# Reshaping a nanobody against a Microcoleaceae helix-turn-helix protein

Our target is a putative helix-turn-helix protein from Microcoleaceae, or possibly one domain of it.

Here is the target: MIEEENNQEVRRTTLSRQLREKAGLTREQLAAIIGDIAVSTLARWENNGVEPSMTRQQWHNFCRAVGVNFEDLPMVLSEKVLVA

And here is the nanobody we start from: QVQLQESGGGSVQAGGSLTLSCAASGYNYRLLSVGWFRQAPGKENEGVAAITTFLGIPTYADSVKGRFTISRDNAKDTVYLRMNSLKPEDTAIYYCASLALDRSTGRESVYWGQGTQVTVSS

The predicted pose of the binder on its target:
């Protein structure tokens, strides 16, 4: 943290980025596993607060890659979480 | 909307342990994540540990990895920071912060506790 005042910014990330990083995957690796998706699209999900939109097959691939069951995903992956 | 109450601070000798608690309360909110931050005299505020409410995914500052454990009580809106092998450089005011969604507006906000002092003497 750089700010000393109570207005200081905390580091945050999106749930989508946190899931990818927990799985130990680069954006390139995840994009390849998902299939038919640009690396820049993942970057927009992670950095610009864009909610992921994928086909059914792509969601299946995503869930396997990041190690979660589809039914256990939060309903909004663009939501932010705090990072230490 | 969300109030955070820290507890568990105090004084301990180097090598000792403390557990901090952060209890969230309020109305019409959904916790997204909770974190611990600390500020030592003459230093900038730094992140210590954070945990998501989804899947309980923790992150840690490098300086505390292997010594501190963040955890969440699923039955309560309470997050714990178990601090082991404490060092004098861990001396700081520790603040709990939460990122929470206001259910009525759909907007996310960061809420801070008042802080709790941890002092580690050599």
């Amino acid at each position: 943290m750089i700010e000393e005042e109570n207005n200081q910014e905390v580091r945050r990330t999106t749930l989508s980025r946190q899931l990818r990083e927990k799985a130990g995957l680069t954006r390139e690796q995840l994009a390849a596993i998902i299939g038919d998706i640009a690396v820049s699209t993942l970057a927009r999900w992670e950095n610009n607060g864009v909610e992921p939109s994928m086909t059914r097959q792509q969601w299946h691939n995503f869930c396997r890659a990041v190690g979660v069951n589809f039914e256990d995903l939060p309903m909004v992956l663009s939501e932010k979480v705090l990072v230490a | 909307q969300v109030q955070l109450q820290e507890s568990g601070g105090g004084s301990v000798q180097a090598g000792g342990s403390l557990t901090l608690s952060c209890a969230a309360s309020g109305y019409n909110y959904r916790l997204l994540s909770v974190g611990w931050f600390r500020q030592a005299p003459g230093k900038e505020n730094e992140g210590v540990a954070a945990i998501t409410t989804f899947l309980g995914i923790p992150t840690y500052a490098d300086s505390v990895k292997g010594r501190f454990t963040i955890s969440r009580d699923n039955a309560k809106d309470t997050v714990y920071l178990r601090m082991n092998s404490l060092k004098p450089e861990d001396t700081a005011i520790y603040y709990c912060a939460s990122l929470a969604l206001d259910r009525s507006t759909g907007r996310e906000s960061v809420y801070w506790g008042q802080g709790t002092q941890v002092t580690v003497s050599s």

The site centres on the target's C-terminal tail, Glu79 to Ala84, which includes a short strand from Lys80 to Leu82. Around it lie Val10 and Pro74, in loops, and Gln18 and Lys22, on a helix. All three of the nanobody's binding loops, the CDRs, meet this surface, with help from the framework.

Every structure you will meet is a computer model, and every effect on binding is calculated from those models, never measured. We compare each mutant with the best design so far, which we call the template. Changes are always in the nanobody, and numbering simply runs along each chain, with no antibody scheme.

## 1. Phe54Leu + Glu108Thr

We begin with the nanobody's Phe54, in CDR2, which rests on the target's Pro74, and Glu108, in CDR3, which grazes the target's Glu79 and Lys80. The mutant scores level with the template, so we keep neither change.

Leu54 still meets Pro74, its neighbour Leu55 settles against the target's Leu19, and Thr108 finds no lasting partner. Apparently the contact with Pro74 does not need an aromatic ring.

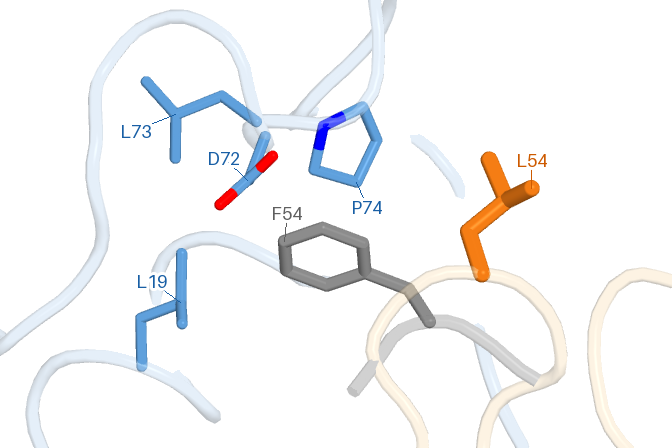
Phe54Leu near the target's Leu19, Asp72, Leu73 and Pro74, with the old side chain gray, the new one orange and target residues blue. The close-ups each come from a single predicted structure, whose polar contacts are dashed; the text follows the consensus of the predictions, so the two can differ.

## 2. Ser33Phe + Ile57Tyr

Ser33, in CDR1, sits against the target's Val81 and Leu82 and hydrogen-bonds to the Leu82 backbone. Ile57, in CDR2, lies on the target's Gln18 and Lys22. With aromatic rings at both positions, we get a predicted loss.

The model no longer places the nanobody reliably, so we have no new contacts to read. Phenylalanine lacks serine's hydroxyl and needs far more room, but tyrosine could also be responsible.

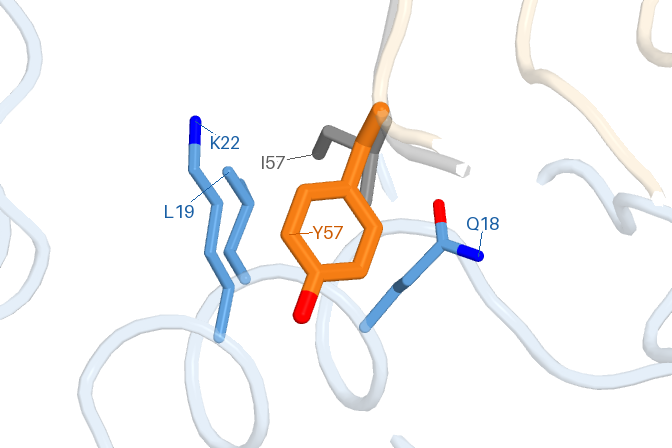
Ile57Tyr, overlaid on the template's pose, beside the target's Gln18, Leu19 and Lys22.

## 3. Thr52Leu + Val110Met

Now take Thr52, in CDR2, which contacts the target's Val81, and Val110, in CDR3, which brushes the target's Val10 and Arg12. This mutant is expected to be a weaker binder.

No dependable docking emerges. Leucine trades a small polar side chain for a larger, greasy one, which may fit poorly here, though we cannot separate its effect from methionine's.

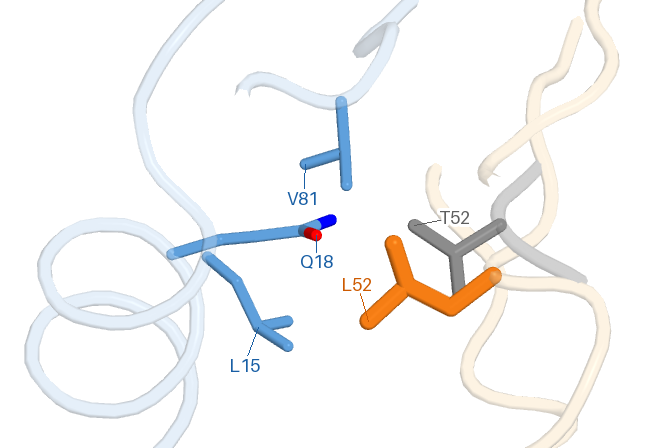
Thr52Leu with the target's Leu15, Gln18 and Val81.

## 4. Leu55Tyr

Leu55, in CDR2, makes only glancing contact with the target's Leu19 and Val68. Put tyrosine there, and predicted binding is essentially unchanged.

The ring does reach the target's Val68 and Asp72. Perhaps the cost of accommodating it cancels what it gains. We stay with leucine.

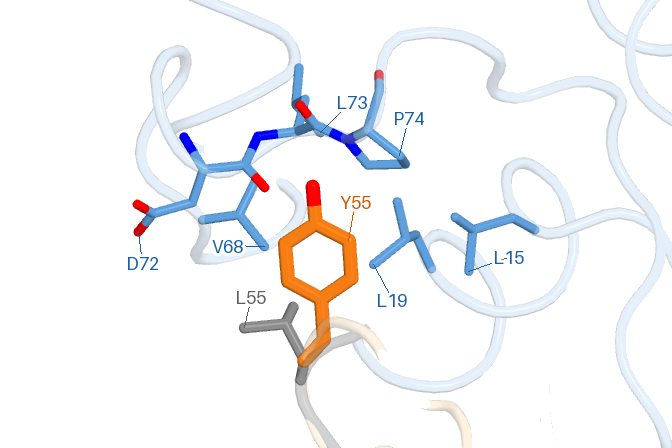
Leu55Tyr among the target's Leu15, Leu19, Val68, Asp72 and Pro74.

## 5. Gly35Glu + Val110Leu

Gly35, at the end of CDR1, just reaches the target's Leu82, while Val110 skims the target's Val10 and Arg12. The pair scores below the template.

The binding arrangement becomes uncertain. A charge beside hydrophobic Leu82 is a plausible culprit, but this is also another loss that involves enlarging position 110.

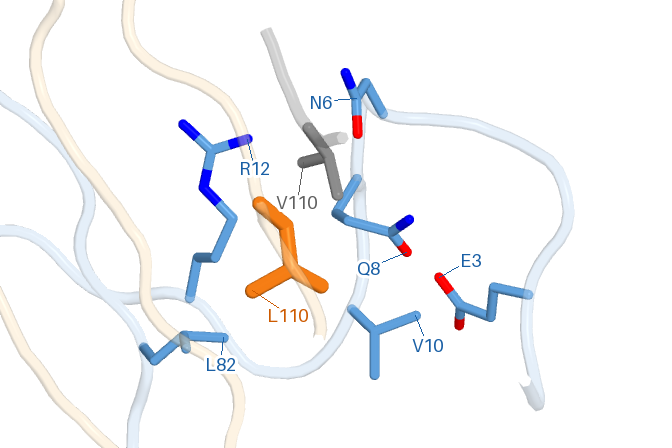
Val110Leu near the target's Gln8, Val10, Arg12 and Leu82.

## 6. Arg30Gln + Leu101Met

Arg30, in CDR1, forms a salt bridge with the target's Glu79. Leu101, in CDR3, has no regular partner on the target. The result is a predicted loss.

We cannot trust the modelled orientation. Glutamine can hydrogen-bond but has no positive charge to offer Glu79, so the missing salt bridge is the natural suspect, although Leu101Met is not cleared.

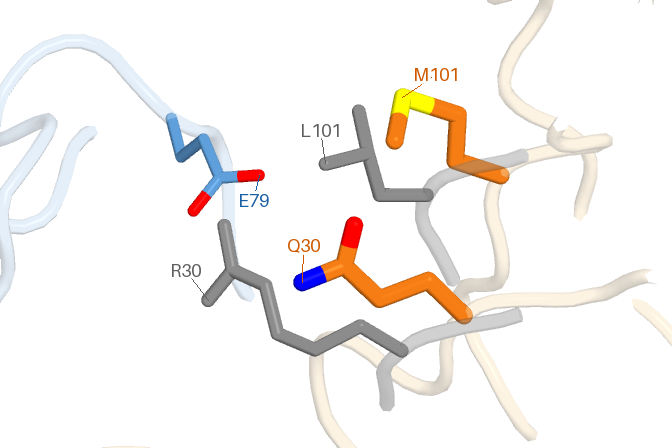
Arg30Gln + Leu101Met, shown with the target's Glu79.

## 7. Gly35Ile + Phe54Met

Here Gly35, lightly touching the target's Leu82, changes together with Phe54, the partner of the target's Pro74. We expect a weaker binder from this combination.

The complex is too uncertain to inspect. Position 54 appeared to accept leucine, so suspicion leans toward Ile35. Even a hydrophobic side chain may be too large where glycine has none.

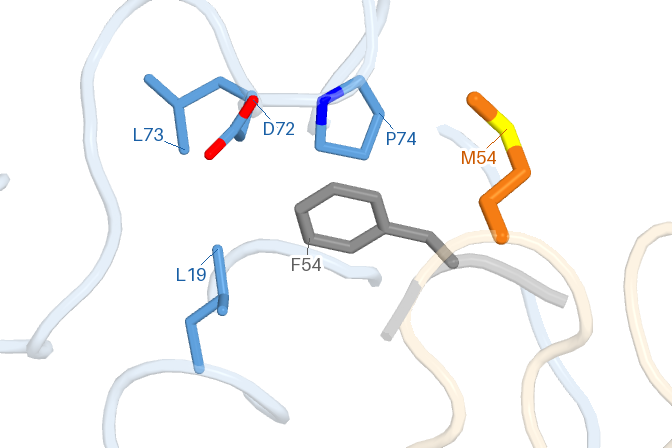
Phe54Met beside the target's Leu19, Asp72, Leu73 and Pro74.

## 8. Gly35Asp

This time Gly35, next to the target's Leu82, changes alone. Aspartate scores below the template.

The model finds no convincing fit, and now we can assign the effect to this position. The likely problem is crowding, burial of a charge near the nonpolar tail, or both.

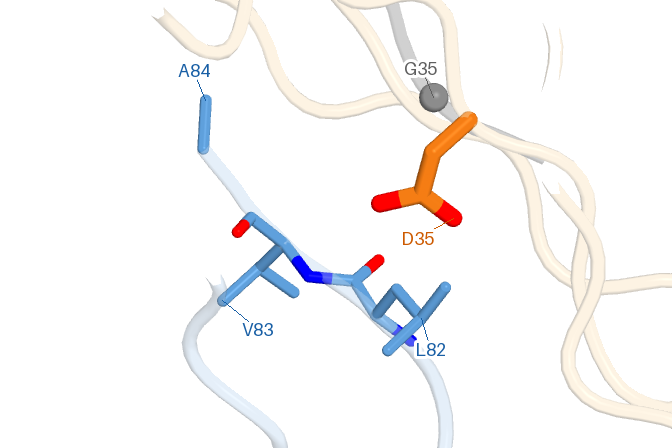
Gly35Asp next to the target's Leu82, Val83 and Ala84.

## 9. Leu99Asp

Leu99, in CDR3, lies along the target's strand, against Lys80, Val81 and Leu82. Aspartate brings neither a predicted gain nor a predicted loss.

Asp99 keeps the Leu82 contact and makes a salt bridge with the target's Arg12, while the nanobody's Thr52 picks up the target's Leu15. It looks like an even trade of packing for charge pairing. The template keeps its leucine.

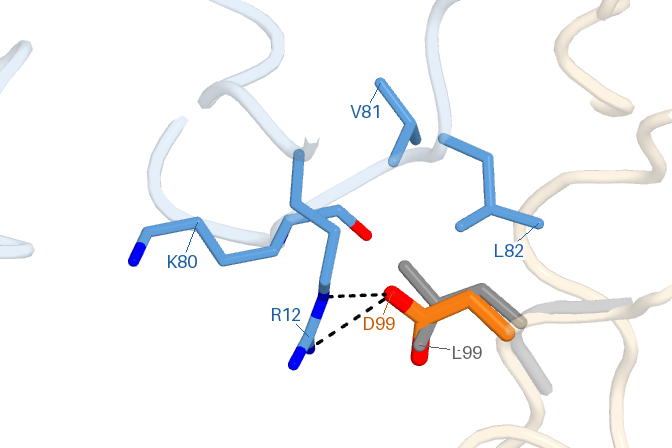
Leu99Asp with the target's Arg12, Lys80, Val81 and Leu82.

## 10. Ser33Met + Phe54Lys

We return to Ser33, hydrogen-bonded to the backbone of the target's Leu82, and Phe54, resting on the target's Pro74. The mutant is expected to be a weaker binder.

Its position on the target is unresolved. Either change could explain that: methionine puts bulk in place of a hydroxyl, and lysine brings charge to a nonpolar contact.

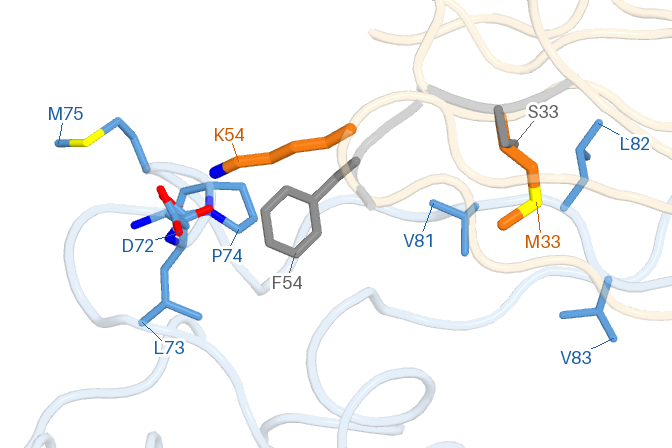
Ser33Met + Phe54Lys, overlaid on the template's pose, near the target's Pro74, Val81 and Leu82.

## 11. Thr52Asn + Glu108Thr

Thr52 leans on the target's Val81, and Glu108 hovers at the edge of the target's Glu79 and Lys80. Together, these changes give a predicted gain, and both enter the template.

Asn52 keeps Val81, adds the target's Leu15 and hydrogen-bonds to its Gln18. The nanobody's Phe54 now also reaches Leu15, Glu79 and Val81, while Thr108 merely brushes the target's Arg12. An amide plausibly suits this spot, linking the target's helix and strand. Still, we have not tested Thr52Asn alone, so the gain belongs to the pair.

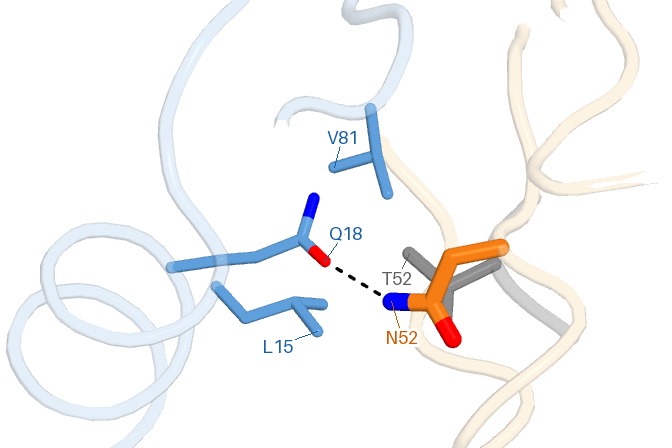
Thr52Asn with the target's Leu15, Gln18 and Val81.

## 12. Phe54Pro

In our new template, Phe54 touches the target's Leu15, Pro74, Glu79 and Val81. With proline there, the nanobody is expected to be a stronger binder, and we carry the change forward.

Pro54 retains only Leu15 and Pro74, so added contact is not the explanation. Proline restricts the backbone, and may hold CDR2 in a useful shape while still offering a compact nonpolar surface.

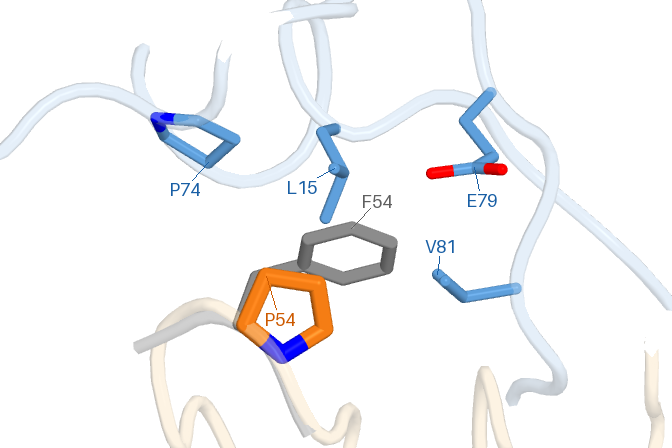
Phe54Pro among the target's Leu15, Pro74, Glu79 and Val81.

## 13. Leu32Arg + Ser33Trp

These are neighbours in CDR1. Leu32 lies against the target's Glu79, and Ser33 holds its strand at Val81 and Leu82. The mutant scores far below the template.

No credible complex comes out. Arginine might in principle pair with Glu79, but tryptophan probably cannot fit where serine approaches the backbone so closely. Either could contribute to the loss.

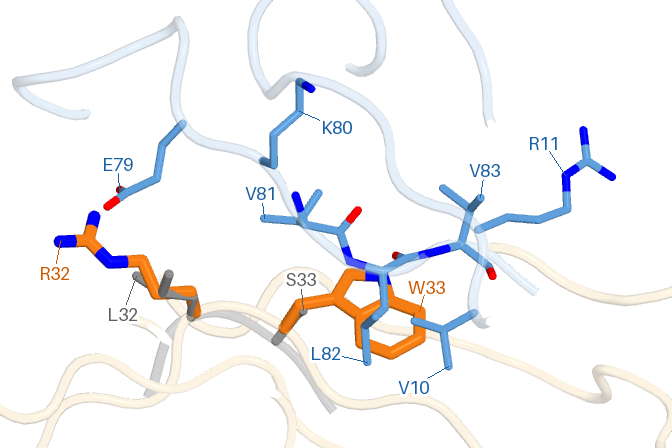
Leu32Arg + Ser33Trp, overlaid on the template's pose, along the target's Glu79, Lys80, Val81 and Leu82.

## 14. Ala50Pro + Ser98Arg

Ala50, at the start of CDR2, nestles against the target's Leu82 and Val83. Ser98, in CDR3, has slight contact with Leu82. Here we see a large predicted loss.

The model cannot settle on a placement. Proline may disturb the nanobody strand that carries position 50, and arginine may crowd Leu82, but we cannot tell which matters more.

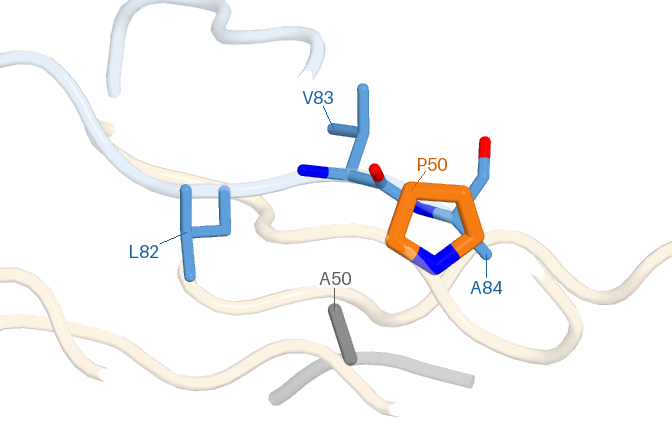
Ala50Pro, overlaid on the template's pose, beside the target's Leu82, Val83 and Ala84.

## 15. Tyr29Asp + Thr53Val

Neither Tyr29, in CDR1, nor Thr53, in CDR2, keeps up any contact with the target. The mutant scores above the template and takes its place.

Asp29 and Val53 stay clear of the target too, so contacts do not explain this gain. An indirect effect on loop shape is possible, from either change.

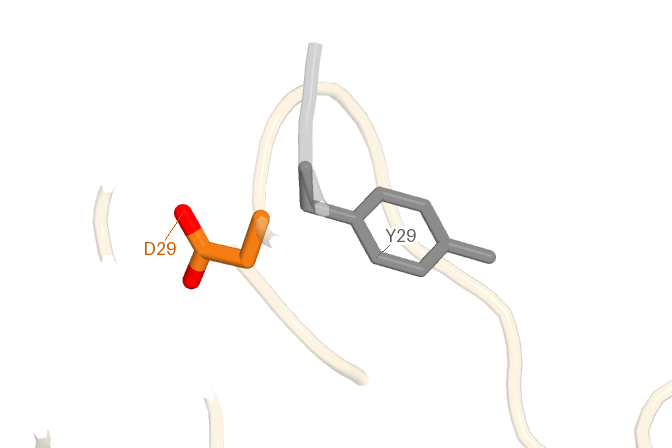
Tyr29Asp, with no target residue close enough to be drawn.

## 16. Ser33Asn + Ile57Val

Ser33 bonds to the backbone of the target's Leu82, and Ile57 covers the target's Gln18 and Lys22. These modest substitutions produce a predicted loss.

Asn33 hydrogen-bonds to the backbone at both Lys80 and Leu82 and still touches Val81, and Val57 keeps isoleucine's partners. But the nanobody's Asn52 loses the target's Leu15. A small shift in seating may cost more than the added hydrogen bonding returns.

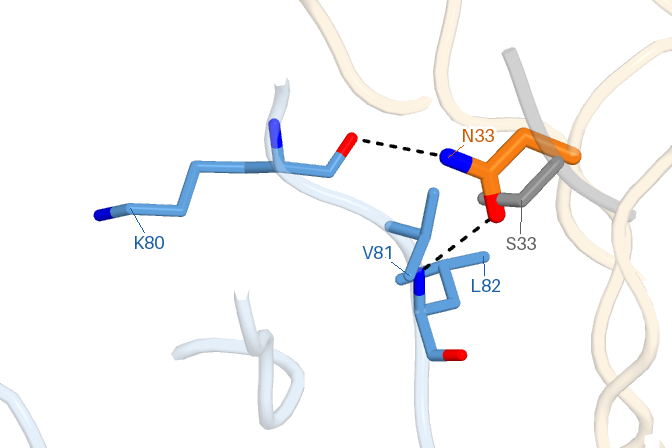
Ser33Asn against the target's Lys80, Val81 and Leu82.

## 17. Gly35Glu

Gly35 still sits just within reach of the target's Leu82, and now glutamate comes in alone. We expect a much weaker binder.

Again there is no reliable docking. Aspartate, glutamate and isoleucine have all appeared here in lower-scoring mutants. What they share is bulk, which suggests that the tail needs the space glycine leaves open.

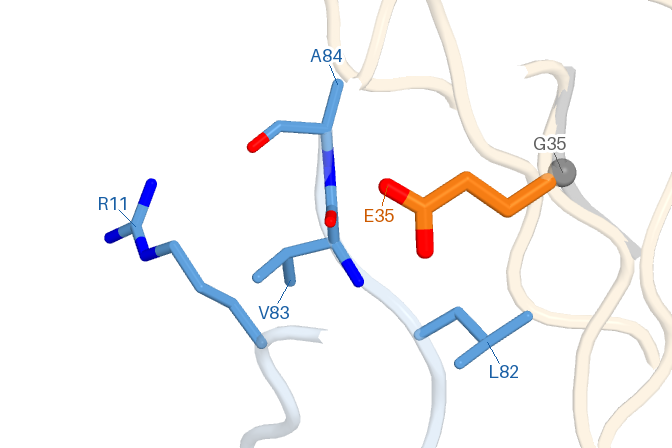
Gly35Glu, overlaid on the template's pose, near the target's Arg11, Leu82, Val83 and Ala84.

## 18. Leu55Phe

In the current template, Leu55 is well seated against the target's Leu15, Leu19 and Pro74. Phenylalanine scores far below it.

Yet the ring keeps those partners and adds the target's Val68, Leu73 and Leu77, so the contacts alone do not account for the loss. Tyrosine was neutral when this position was loosely engaged. Perhaps, with CDR2 now seated more closely, a ring fits only with strain.

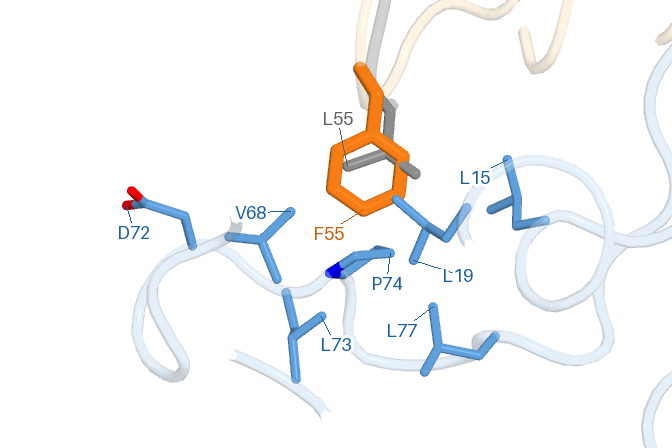
Leu55Phe among the target's Leu15, Leu19, Val68, Leu73, Pro74 and Leu77.

## 19. Asn52Leu

Asn52 touches the target's Leu15 and Val81 and hydrogen-bonds to its Gln18. Leucine brings a large predicted loss.

The nanobody no longer has a well-defined place on the target. Leucine is similar in size to asparagine but cannot make that side-chain hydrogen bond. Since threonine is tolerated too, this position seems to prefer a compact polar residue.

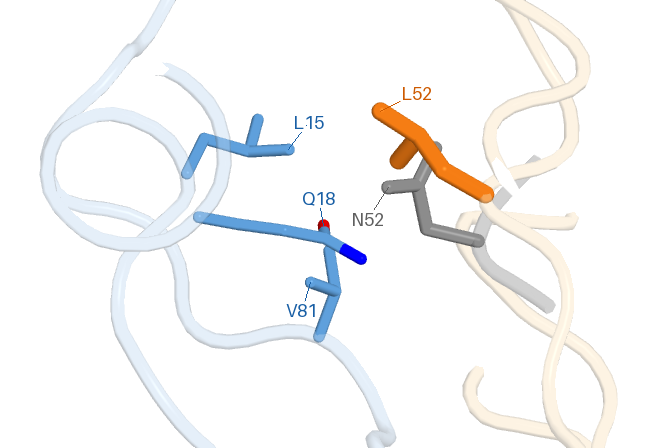
Asn52Leu with the target's Leu15, Gln18 and Val81.

## What this target wants

Our best design is mutant 15, which carries Tyr29Asp + Thr52Asn + Thr53Val + Phe54Pro + Glu108Thr.

Its sequence is: QVQLQESGGGSVQAGGSLTLSCAASGYNDRLLSVGWFRQAPGKENEGVAAINVPLGIPTYADSVKGRFTISRDNAKDTVYLRMNSLKPEDTAIYYCASLALDRSTGRTSVYWGQGTQVTVSS

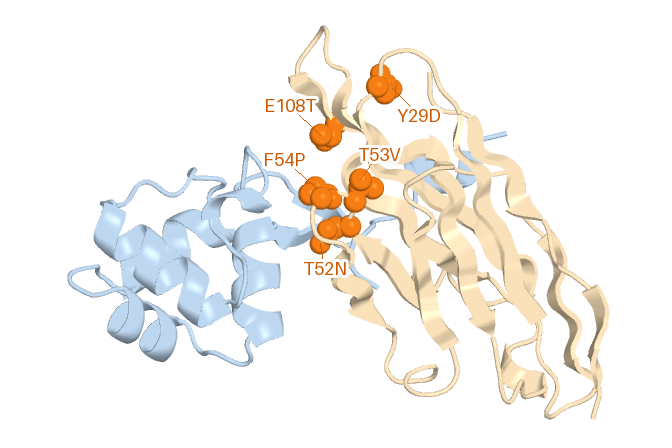
The whole final complex, with the target pale blue, the nanobody pale orange and side chains that differ from the start as orange spheres.

It is expected to be a much stronger binder than the starting nanobody, although the modelled interface is only moderately certain.

Along the target's tail, the predictions favor small residues: Ser33 for its hydrogen bond to the Leu82 backbone, Gly35 for space, and Ala50 against Leu82 and Val83. The nanobody's Thr59 bonds to the Ala84 backbone, and Arg30 supplies a positive charge for Glu79. Leu99 lies on Arg12, Val81 and Leu82, though aspartate scored about as well in the starting design. Thr108 ends up hydrogen-bonded to Arg12, while the framework's Phe37 and Trp112 cover the target's Val10 and Asn45 meets its Gln8.

At the target's helix, they favor a polar Asn52 for Gln18, with compact nonpolar side chains nearby: Pro54 and Leu55 on the patch formed by Leu15, Leu19 and Pro74, and Ile57 over Gln18 and Lys22.

The clearest things to avoid are acidic side chains at position 35, leucine at 52 and, once CDR2 is closely seated, phenylalanine at 55. Enlarging positions 33 or 110 and removing the charge at 30 also look unfavorable, but we saw those only in paired changes. Throughout, the predictions reward a good fit more than extra contact.